# Shaping a minibinder against a DUF600 family protein

The target is a DUF600 family protein from Gammaproteobacteria.

Target sequence: MKEQEIYQRIGELLWSIMPEEAVRIDFLGDIYPEHYSGGAQWVLANGEDCYFPMGGRPYEIEREIIDLMHKLKEISSQEWTQYIFSLTNDMAFNIKFAYVPEDDSWGSLYMKGISDLTWEEADKYNIPREIWEERVKAKAEKQDS

Starting minibinder: MTEEERMLAKAIAAARAWYGPNLKEIELLDAERIELDGGRSKGWRFTFLVVLKIRGKLKDPEYVVTIRVPQ

A model of the two together, with the target as the first chain:
């Protein structure tokens, strides 16, 4: 399957589940050797993030998007571990990639590593202070090399 | 305890470790026996719906997470 065919299919799938009130729908995810995650969420005109309810979640469509992203990773020449695929209500799409090493990742924190956060941000994600300090120190040591 | 139940317990523990104190709810959506290391070993693939609680968010984020557990 070619790269453009993958993007087109993901866009079609997101469009099929995009709520009428949404100005943008985002699919956020990560792929690591032993686990991966992803999920659709949408944004209202006022900037509020919204999520599907547990009992009404379009899991089969979300699973298909995750499978398409795994196929994309197999053919990608760039190294990445996380992504956001966005579709606006004018049917325009955008995809962003990030490389977040697994040891700097945190569940539900997308497109940033622990070491990219201020303490205030990390505290909101319930990241223990000592873990945050360790990751920031590791990043500083890597930058000094 | 069956093999599947033992592997599921490992997958749940991994999900709790991954999300830490943010994990509010977890629901099993799918379980599938898989082959690992090019077929040299066997394992399980468990898919969960997780509900998270993150300070500063107006609503609780929900994500699908899949964890592979070697047998």
């Amino acid at each position: 399957m070619k790269e453009q065919e993958i993007y087109q299919r993901i866009g079609e799938l997101l469009w099929s589940i995009m709520p009428e009130e949404a100005v943008r729908i985002d699919f956020l995810g990560d792929i690591y050797p032993e686990h991966y995650s992803g999920g659709a969420q949408w944004v209202l005109a006022n900037g509020e993030d919204c999520y599907f309810p547990m009992g009404g979640r379009p899991y089969e469509i979300e699973r298909e998007i995750i499978d398409l992203m795994h196929k994309l990773k197999e053919i990608s020449s760039q190294e990445w571990t996380q992504y956001i695929f966005s579709l606006t209500n004018d049917m325009a799409f955008n995809i962003k990639f990030a490389y977040v090493p697994e040891d700097d990742s945190w569940g539900s924190l997308y497109m940033k590593g622990i070491s990219d956060l201020t303490w205030e941000e990390a505290d909101k994600y319930n990241i223990p202070r000592e873990i945050w300090e360790e990751r920031v120190k590791a990043k500083a040591e890597k930058q000094d090399s | 305890m069956t093999e599947e139940e033992r592997m599921l317990a490992k997958a749940i523990a991994a999900a709790r470790a991954w999300y830490g104190p943010n994990l509010k709810e977890i629901e099993l959506l799918d379980a599938e026996r898989i082959e690992l290391d090019g077929g040299r070993s066997k394992g399980w693939r468990f898919t969960f719906l997780v509900v998270l609680k993150i300070r500063g968010k107006l609503k609780d984020p929900e994500y699908v997470v899949t964890i592979r557990v070697p047998q």

All structures and effects described here are computed predictions, and none has been confirmed by experiment.

## The binder's strands and helix

The first candidate makes the edit Glu27→Phe in the binder's first strand, and the predicted effect is positive. Glutamate only grazes target Met54, whereas phenylalanine rests against it. An aromatic ring is a good partner for methionine's nonpolar, sulfur-containing side chain, which plausibly outweighs the loss of contact between binder Tyr63 and target Ser108. This candidate becomes the baseline, the design on which further edits are made and judged.

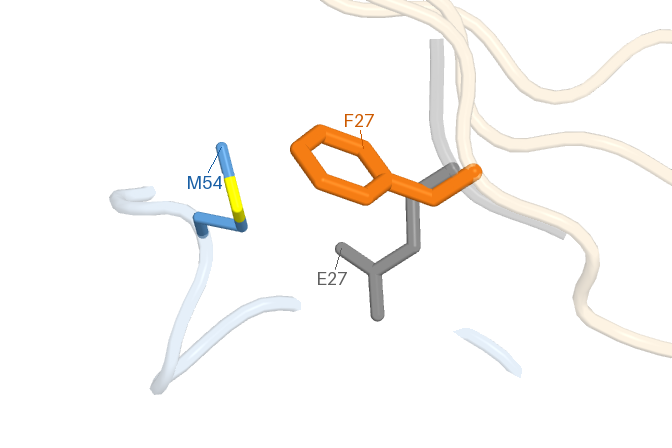
Glu27→Phe beside target Met54, with the old side chain in gray, the new one in orange and the target in blue. Here and below, any dashes link polar atoms that lie close in one sampled model; the text counts only contacts that most of the models share.

Tyr19→Phe, in the binder's helix, is predicted to be deleterious. Tyrosine lies against target Gly107, but with phenylalanine the binder cannot be placed reliably. The edit removes only a hydroxyl, so that group may matter, although the contacts do not show how. Tyr19 stays.

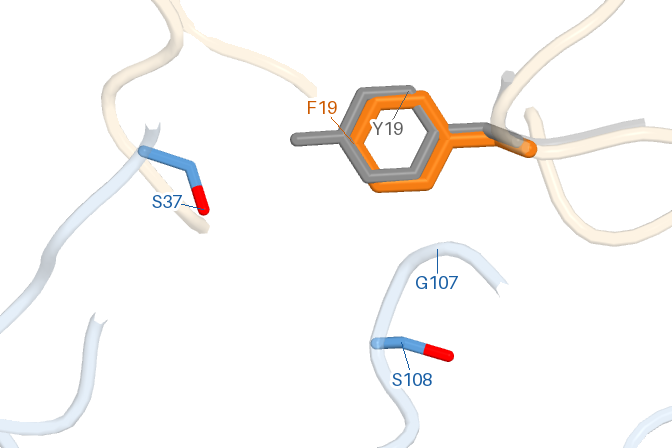
Tyr19→Phe with target Ser37, Gly107 and Ser108.

For Arg68→Asn, in the third strand, the predicted effect is negative. Both residues form the same backbone hydrogen bond with target Glu34, so the contacts leave the result unexplained. One possibility is that a positive charge is useful near this acidic residue. The baseline keeps arginine.

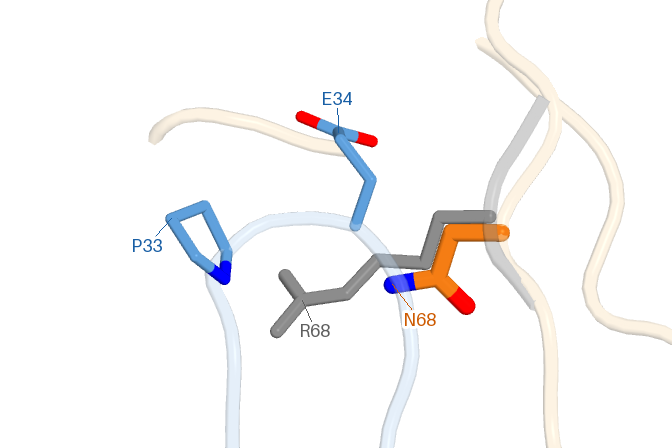
Arg68→Asn near target Pro33 and Glu34.

## The loop after the helix and the pairing strand

Asn22→Asp, in the loop that follows the binder's helix, has a negative predicted effect. Asparagine donates a hydrogen bond to the backbone of target Tyr125, and both bonds to and leans on target Asn126. Aspartate has a similar shape but no side-chain donor, which may matter in this setting. The candidate yields no dependable complex in which to check that idea, and it is set aside.

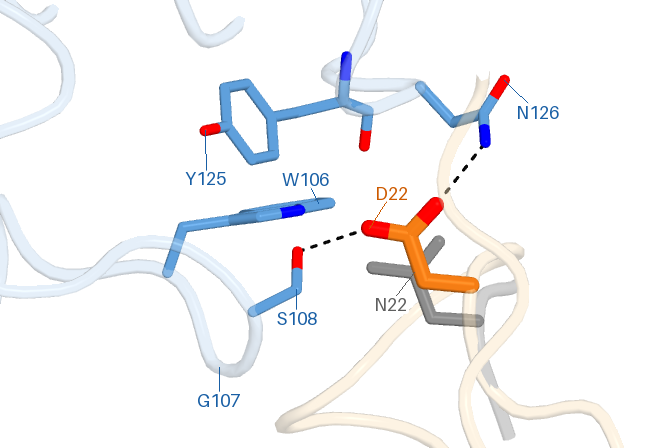
Asn22→Asp among target Trp106, Ser108, Tyr125 and Asn126.

Val64→Thr, in the third strand, is predicted to be beneficial. Valine pairs with target Gly38 through its backbone and touches target Ile66. Threonine keeps the pairing, adds a side-chain hydrogen bond to the Gly38 backbone and lies against target Tyr59, while binder Tyr63 also settles onto Gly38. Threonine probably helps by supplying a hydroxyl without giving up the branched shape that suits a strand. Thr64 joins the baseline.

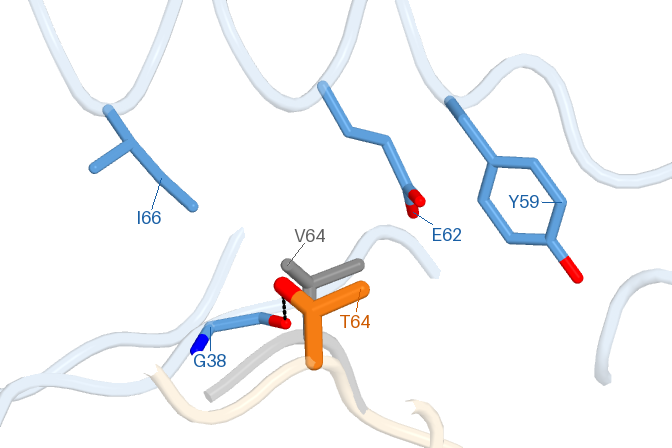
Val64→Thr with target Gly38, Tyr59, Glu62 and Ile66.

The next candidate combines Asn22→Leu in the loop, Ile54→Gln in the second strand, and Ile67→Leu and Arg68→Ile in the third. The predicted effect is strongly negative, and no trustworthy arrangement of the complex emerges. Leucine cannot reproduce the side-chain hydrogen bonds of Asn22, and glutamine puts a polar group where Ile54 meets target Tyr125. Ile67 has only glancing contact to lose, while Arg68 bonds to target Glu34 through its backbone. No single edit can be blamed, and none is kept.

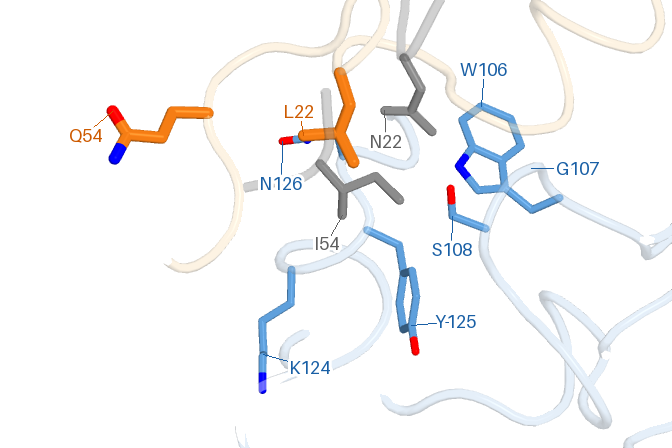
Asn22→Leu and Ile54→Gln near target Ser108, Lys124, Tyr125 and Asn126.

Pro61→Asn, in the third strand, is predicted to be strongly deleterious. Proline sits against the ring of target Tyr51, whereas asparagine merely brushes target Met54. The whole binder shifts, and its Trp18 leaves target Tyr32, His35 and Ser105 for Tyr110. A new salt bridge from binder Lys10 to target Glu34 apparently does not compensate. In this baseline proline seems to help position distant parts of the interface, and it is retained.

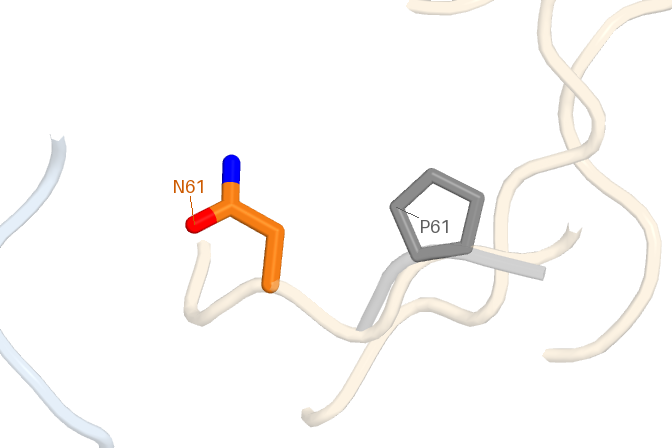
Pro61→Asn, with the old binder laid onto the new pose and no target residue close enough to draw.

When Asn22→Asp and Pro61→Asn come together with Glu25→Ala and Arg45→Phe, in the first and second strands, the predicted effect is strongly negative. Asp22 bonds to target Asn126 but not to the Tyr125 backbone. Ala25 gives up a faint contact with target Met54, and Phe45 hardly reaches target Tyr36. Here Asn61 stays against target Tyr51 and bonds to target Arg57, yet binder Trp18 loses target Tyr32 and Ser105. A loosened helix may contribute, though the edits cannot be separated. The baseline is unchanged.

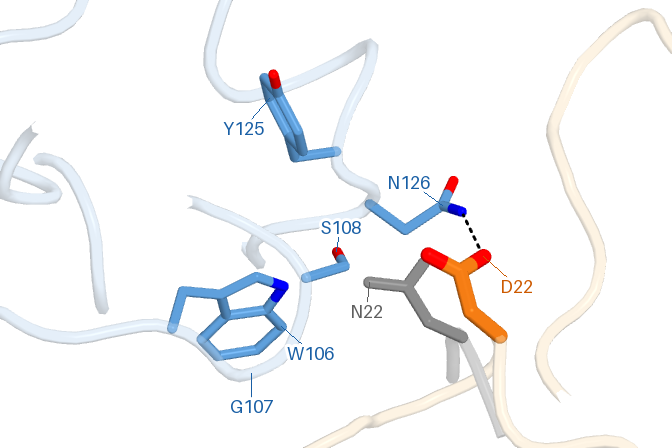
Asn22→Asp in the combined candidate, with target Gly107, Ser108, Tyr125 and Asn126.

## Around target Tyr125 and Asn126

Ile54→Val, in the binder's second strand, is predicted to be highly deleterious. Valine still touches target Tyr125, as isoleucine does, and elsewhere binder Tyr19 loses contact with target Ser108. A side chain shorter by one carbon may fill the space less well, but the contacts do not account for so large an effect. Ile54 remains.

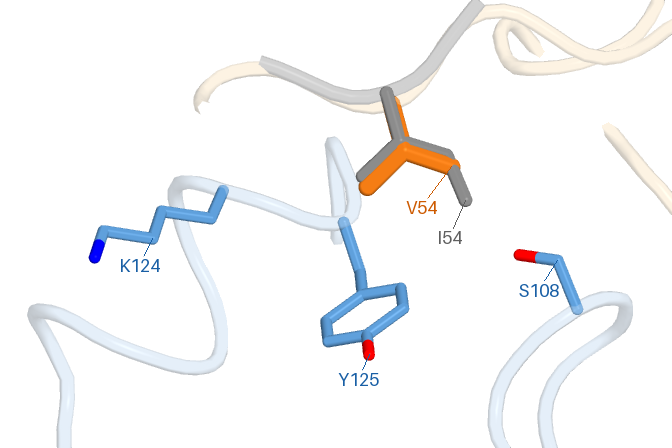
Ile54→Val beside target Ser108, Lys124 and Tyr125.

With Asn22→His in the binder's loop, the predicted effect is large and negative. Histidine keeps the hydrogen bond to the backbone of target Tyr125, adds bonds to target Gly107 and Ser108, and presses against Tyr125 and Asn126. It loses the hydrogen bond to Asn126, however. That loss or the ring's bulk may be the cost, and a richer set of contacts clearly need not mean a better design. The edit is dropped.

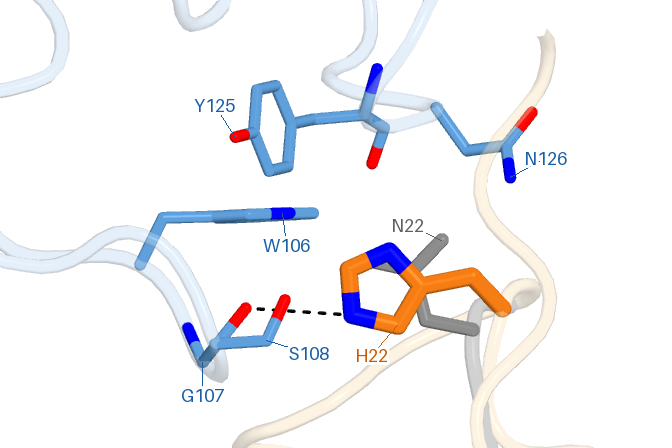
Asn22→His among target Gly107, Ser108, Tyr125 and Asn126.

Another candidate joins Asn22→Ser and the third-strand edit Glu62→Pro to the reversions Phe27→Glu and Thr64→Val. It is predicted to be strongly deleterious. Ser22 preserves the bonds to target Tyr125 and Asn126, and Glu27 still meets target Met54. Pro62 keeps a backbone bond to target Arg57 and gains contact with target Tyr51, while Val64 lacks the hydroxyl that bonds to target Gly38. Undoing two helpful edits probably contributes, but their share is not isolated. All four are discarded.

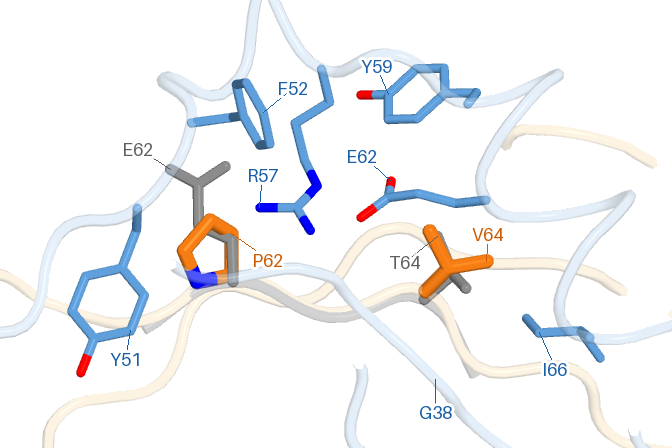
Thr64→Val and Glu62→Pro with target Gly38, Tyr51, Arg57 and Tyr59.

Arg55→Ile, in the loop between the second and third strands, has a strongly negative predicted effect. Arginine lies along target Asp123, forming a salt bridge to its side chain and a hydrogen bond to its backbone. Isoleucine preserves the contacts with target Lys124 but loses all those with Asp123. The likely reason is that a short, nonpolar side chain has neither the reach nor the charge for this acidic site. Arg55 is kept.

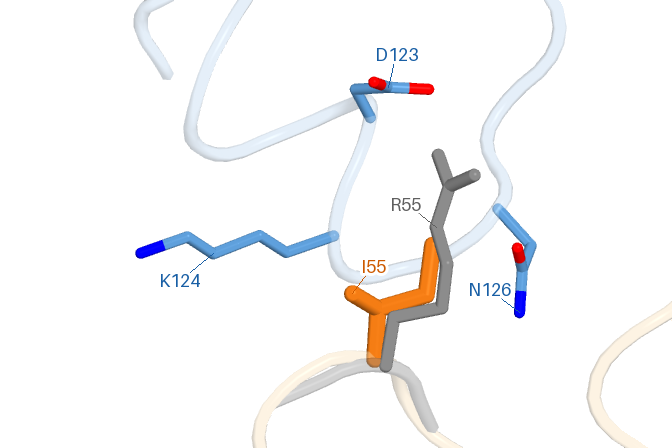
Arg55→Ile near target Asp123, Lys124 and Asn126.

## The third strand and the surface around target Tyr51

Asp60→Pro, in the binder's third strand, is predicted to be strongly beneficial. Aspartate only skims target Tyr51, whereas proline nestles against both Tyr51 and Gln41. Elsewhere, binder Leu49 trades target Tyr59 for Arg57, and binder Tyr19 and Asn22 lose some packing. Proline's nonpolar ring probably suits the tyrosine better than a carboxylate does, and its rigidity may steady the local backbone. Pro60 enters the baseline.

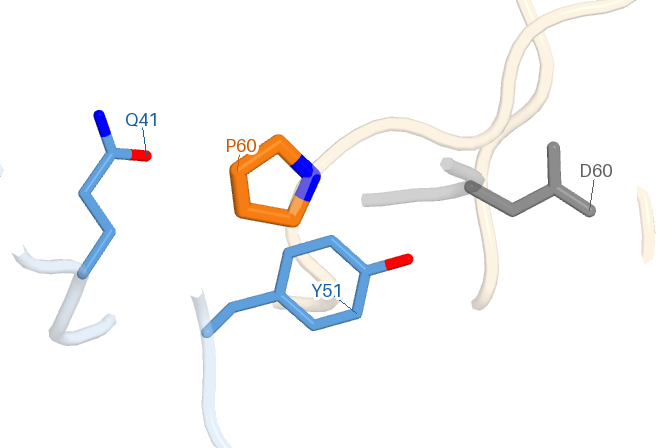
Asp60→Pro with target Gln41 and Tyr51, the old binder laid onto the new pose.

Ala17→Lys in the helix is next combined with Asn22→Asp, Arg45→Glu and Pro61→Asn, and the predicted effect is positive. Binder position 17 has no lasting contact before or after. Asp22 keeps a hydrogen bond to target Asn126 and swaps the Tyr125 backbone for Ser108. Glu45 only grazes target Tyr36, but the edit removes a positive charge from beside target Arg63. Asn61 exchanges proline's contacts with target Tyr51, Met54 and Arg57 for a hydrogen bond to the backbone of Gly39.

Meanwhile binder Lys57 gains a salt bridge to target Glu48 and contacts with Asp49 and Tyr51, as binder Ile54 leaves target Tyr125. Relief of charge repulsion is a plausible contributor, but no edit can take the credit alone. All four pass into the baseline, including two that are predicted to be deleterious singly in earlier baselines.

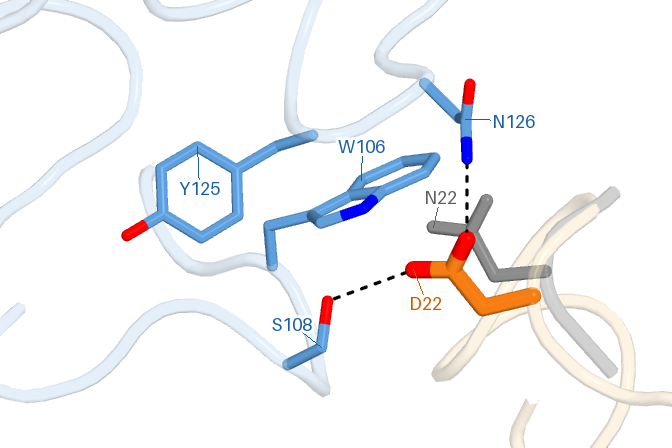
Asn22→Asp with target Trp106, Ser108, Tyr125 and Asn126.

For Glu62→His, in the third strand, the predicted effect is strongly negative. By now this strand has slid two residues along the target, so binder Glu62 holds the backbone pairing with target Gly38 that once belonged to Thr64. It also bonds to target Tyr59, touches Ile66 and forms a salt bridge with Arg63. Histidine abandons all of these for target Phe52 and Arg57. The carboxylate appears to help hold the strand in this alignment, and Glu62 stays.

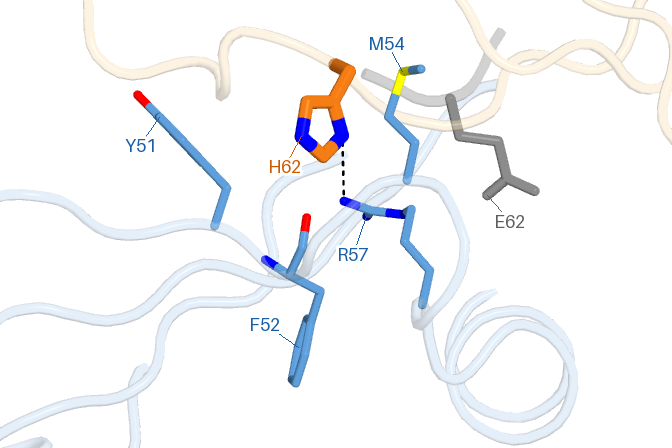
Glu62→His with target Tyr51, Phe52, Met54 and Arg57, the old binder laid onto the new pose.

Ile54→Leu, in the second strand, is predicted to be highly deleterious. Isoleucine now makes only faint contact with target Tyr51 and Ser108. Leucine sits more fully on Ser108, but the binder shifts: its Thr64 pairs with target Gly38 again, its Lys57 loses the salt bridge to target Glu48, and its Leu49 and Val51 leave target Arg57 and Met54, respectively. Taken with the valine result, this suggests that isoleucine's exact shape helps seat the binder. The baseline keeps it.

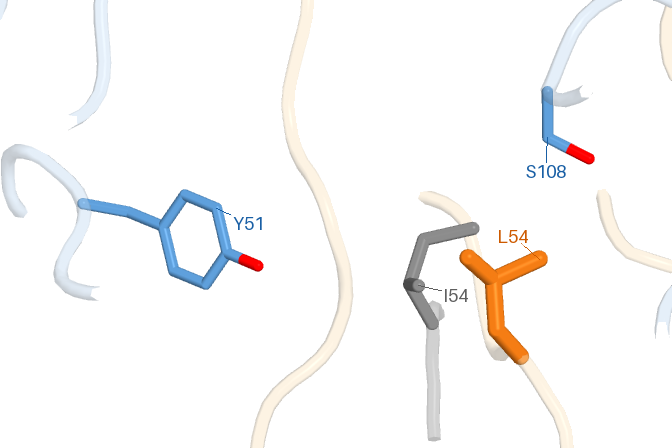
Ile54→Leu beside target Tyr51 and Ser108.

## Across the helix and sheet

A candidate with Trp18→Asn in the helix, Phe27→Ile in the first strand, and Lys57→Val and Thr64→Trp in the third has a strongly negative predicted effect. Its placement is too uncertain to give new contacts. The edits remove the ring that lies among target Tyr32, His35, Ser105 and Gly107, the aromatic partner of target Met54 and the charge facing target Glu48, and they add bulk beside target Tyr36. Any of these could contribute, and none is carried forward.

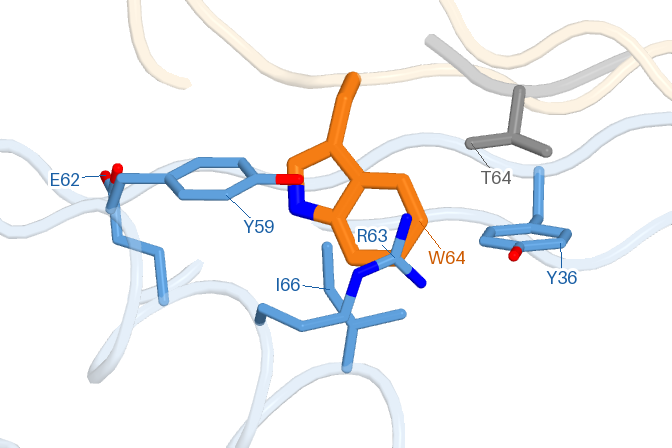
Thr64→Trp with target Tyr36, Tyr59, Arg63 and Ile66, the variant laid onto the earlier design's pose.

## The whole interface

The best design carries Ala17→Lys, Asn22→Asp, Glu27→Phe, Arg45→Glu, Asp60→Pro, Pro61→Asn and Val64→Thr. Relative to the start, their combined predicted effect is strongly positive, and the interface is modelled with confidence.

Its sequence: MTEEERMLAKAIAAARKWYGPDLKEIFLLDAERIELDGGRSKGWEFTFLVVLKIRGKLKPNEYTVTIRVPQ

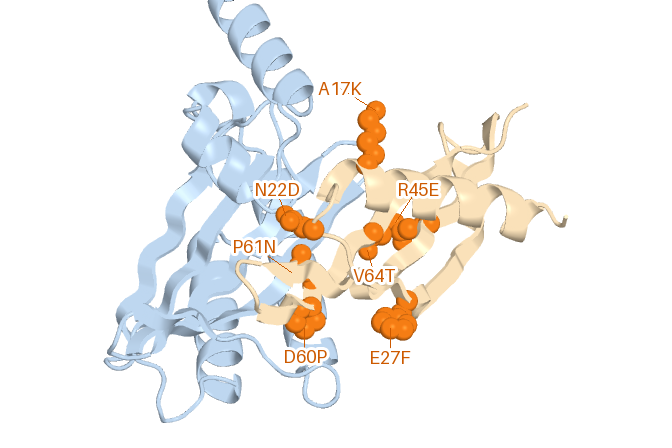
The final complex, with the target in pale blue, the binder in pale orange and side chains that differ from the start as orange spheres.

The predictions favor a binder whose third strand pairs with the target's backbone, here through binder Glu62, Thr64 and Thr66 facing target Gly38, Tyr36 and Glu34. In the helix, they favor the large aromatic Trp18 beside target Tyr32 and His35, although it is never edited alone, and tyrosine over phenylalanine at 19. Target Met54 is best covered by nonpolar side chains such as binder Phe27, Leu49 and Val51. Proline at binder position 60 and threonine at 64 each help as single edits, though their partners change as the strand slides.

Charges in the favored design are complementary, with binder Glu62 facing target Arg63, binder Lys57 facing target Glu48 and binder Arg68 facing target Glu34. Binder position 22 appears to suit a compact polar residue that bonds to target Asn126, but the choice between asparagine and aspartate there, like that between proline and asparagine at 61, depends on the surrounding sequence.

The predictions argue against histidine at binder positions 22 or 62, against a nonpolar replacement for Arg55 while it engages target Asp123, and against even conservative changes to Ile54. Above all, they disfavor edits that unseat the helix, even when new contacts appear elsewhere.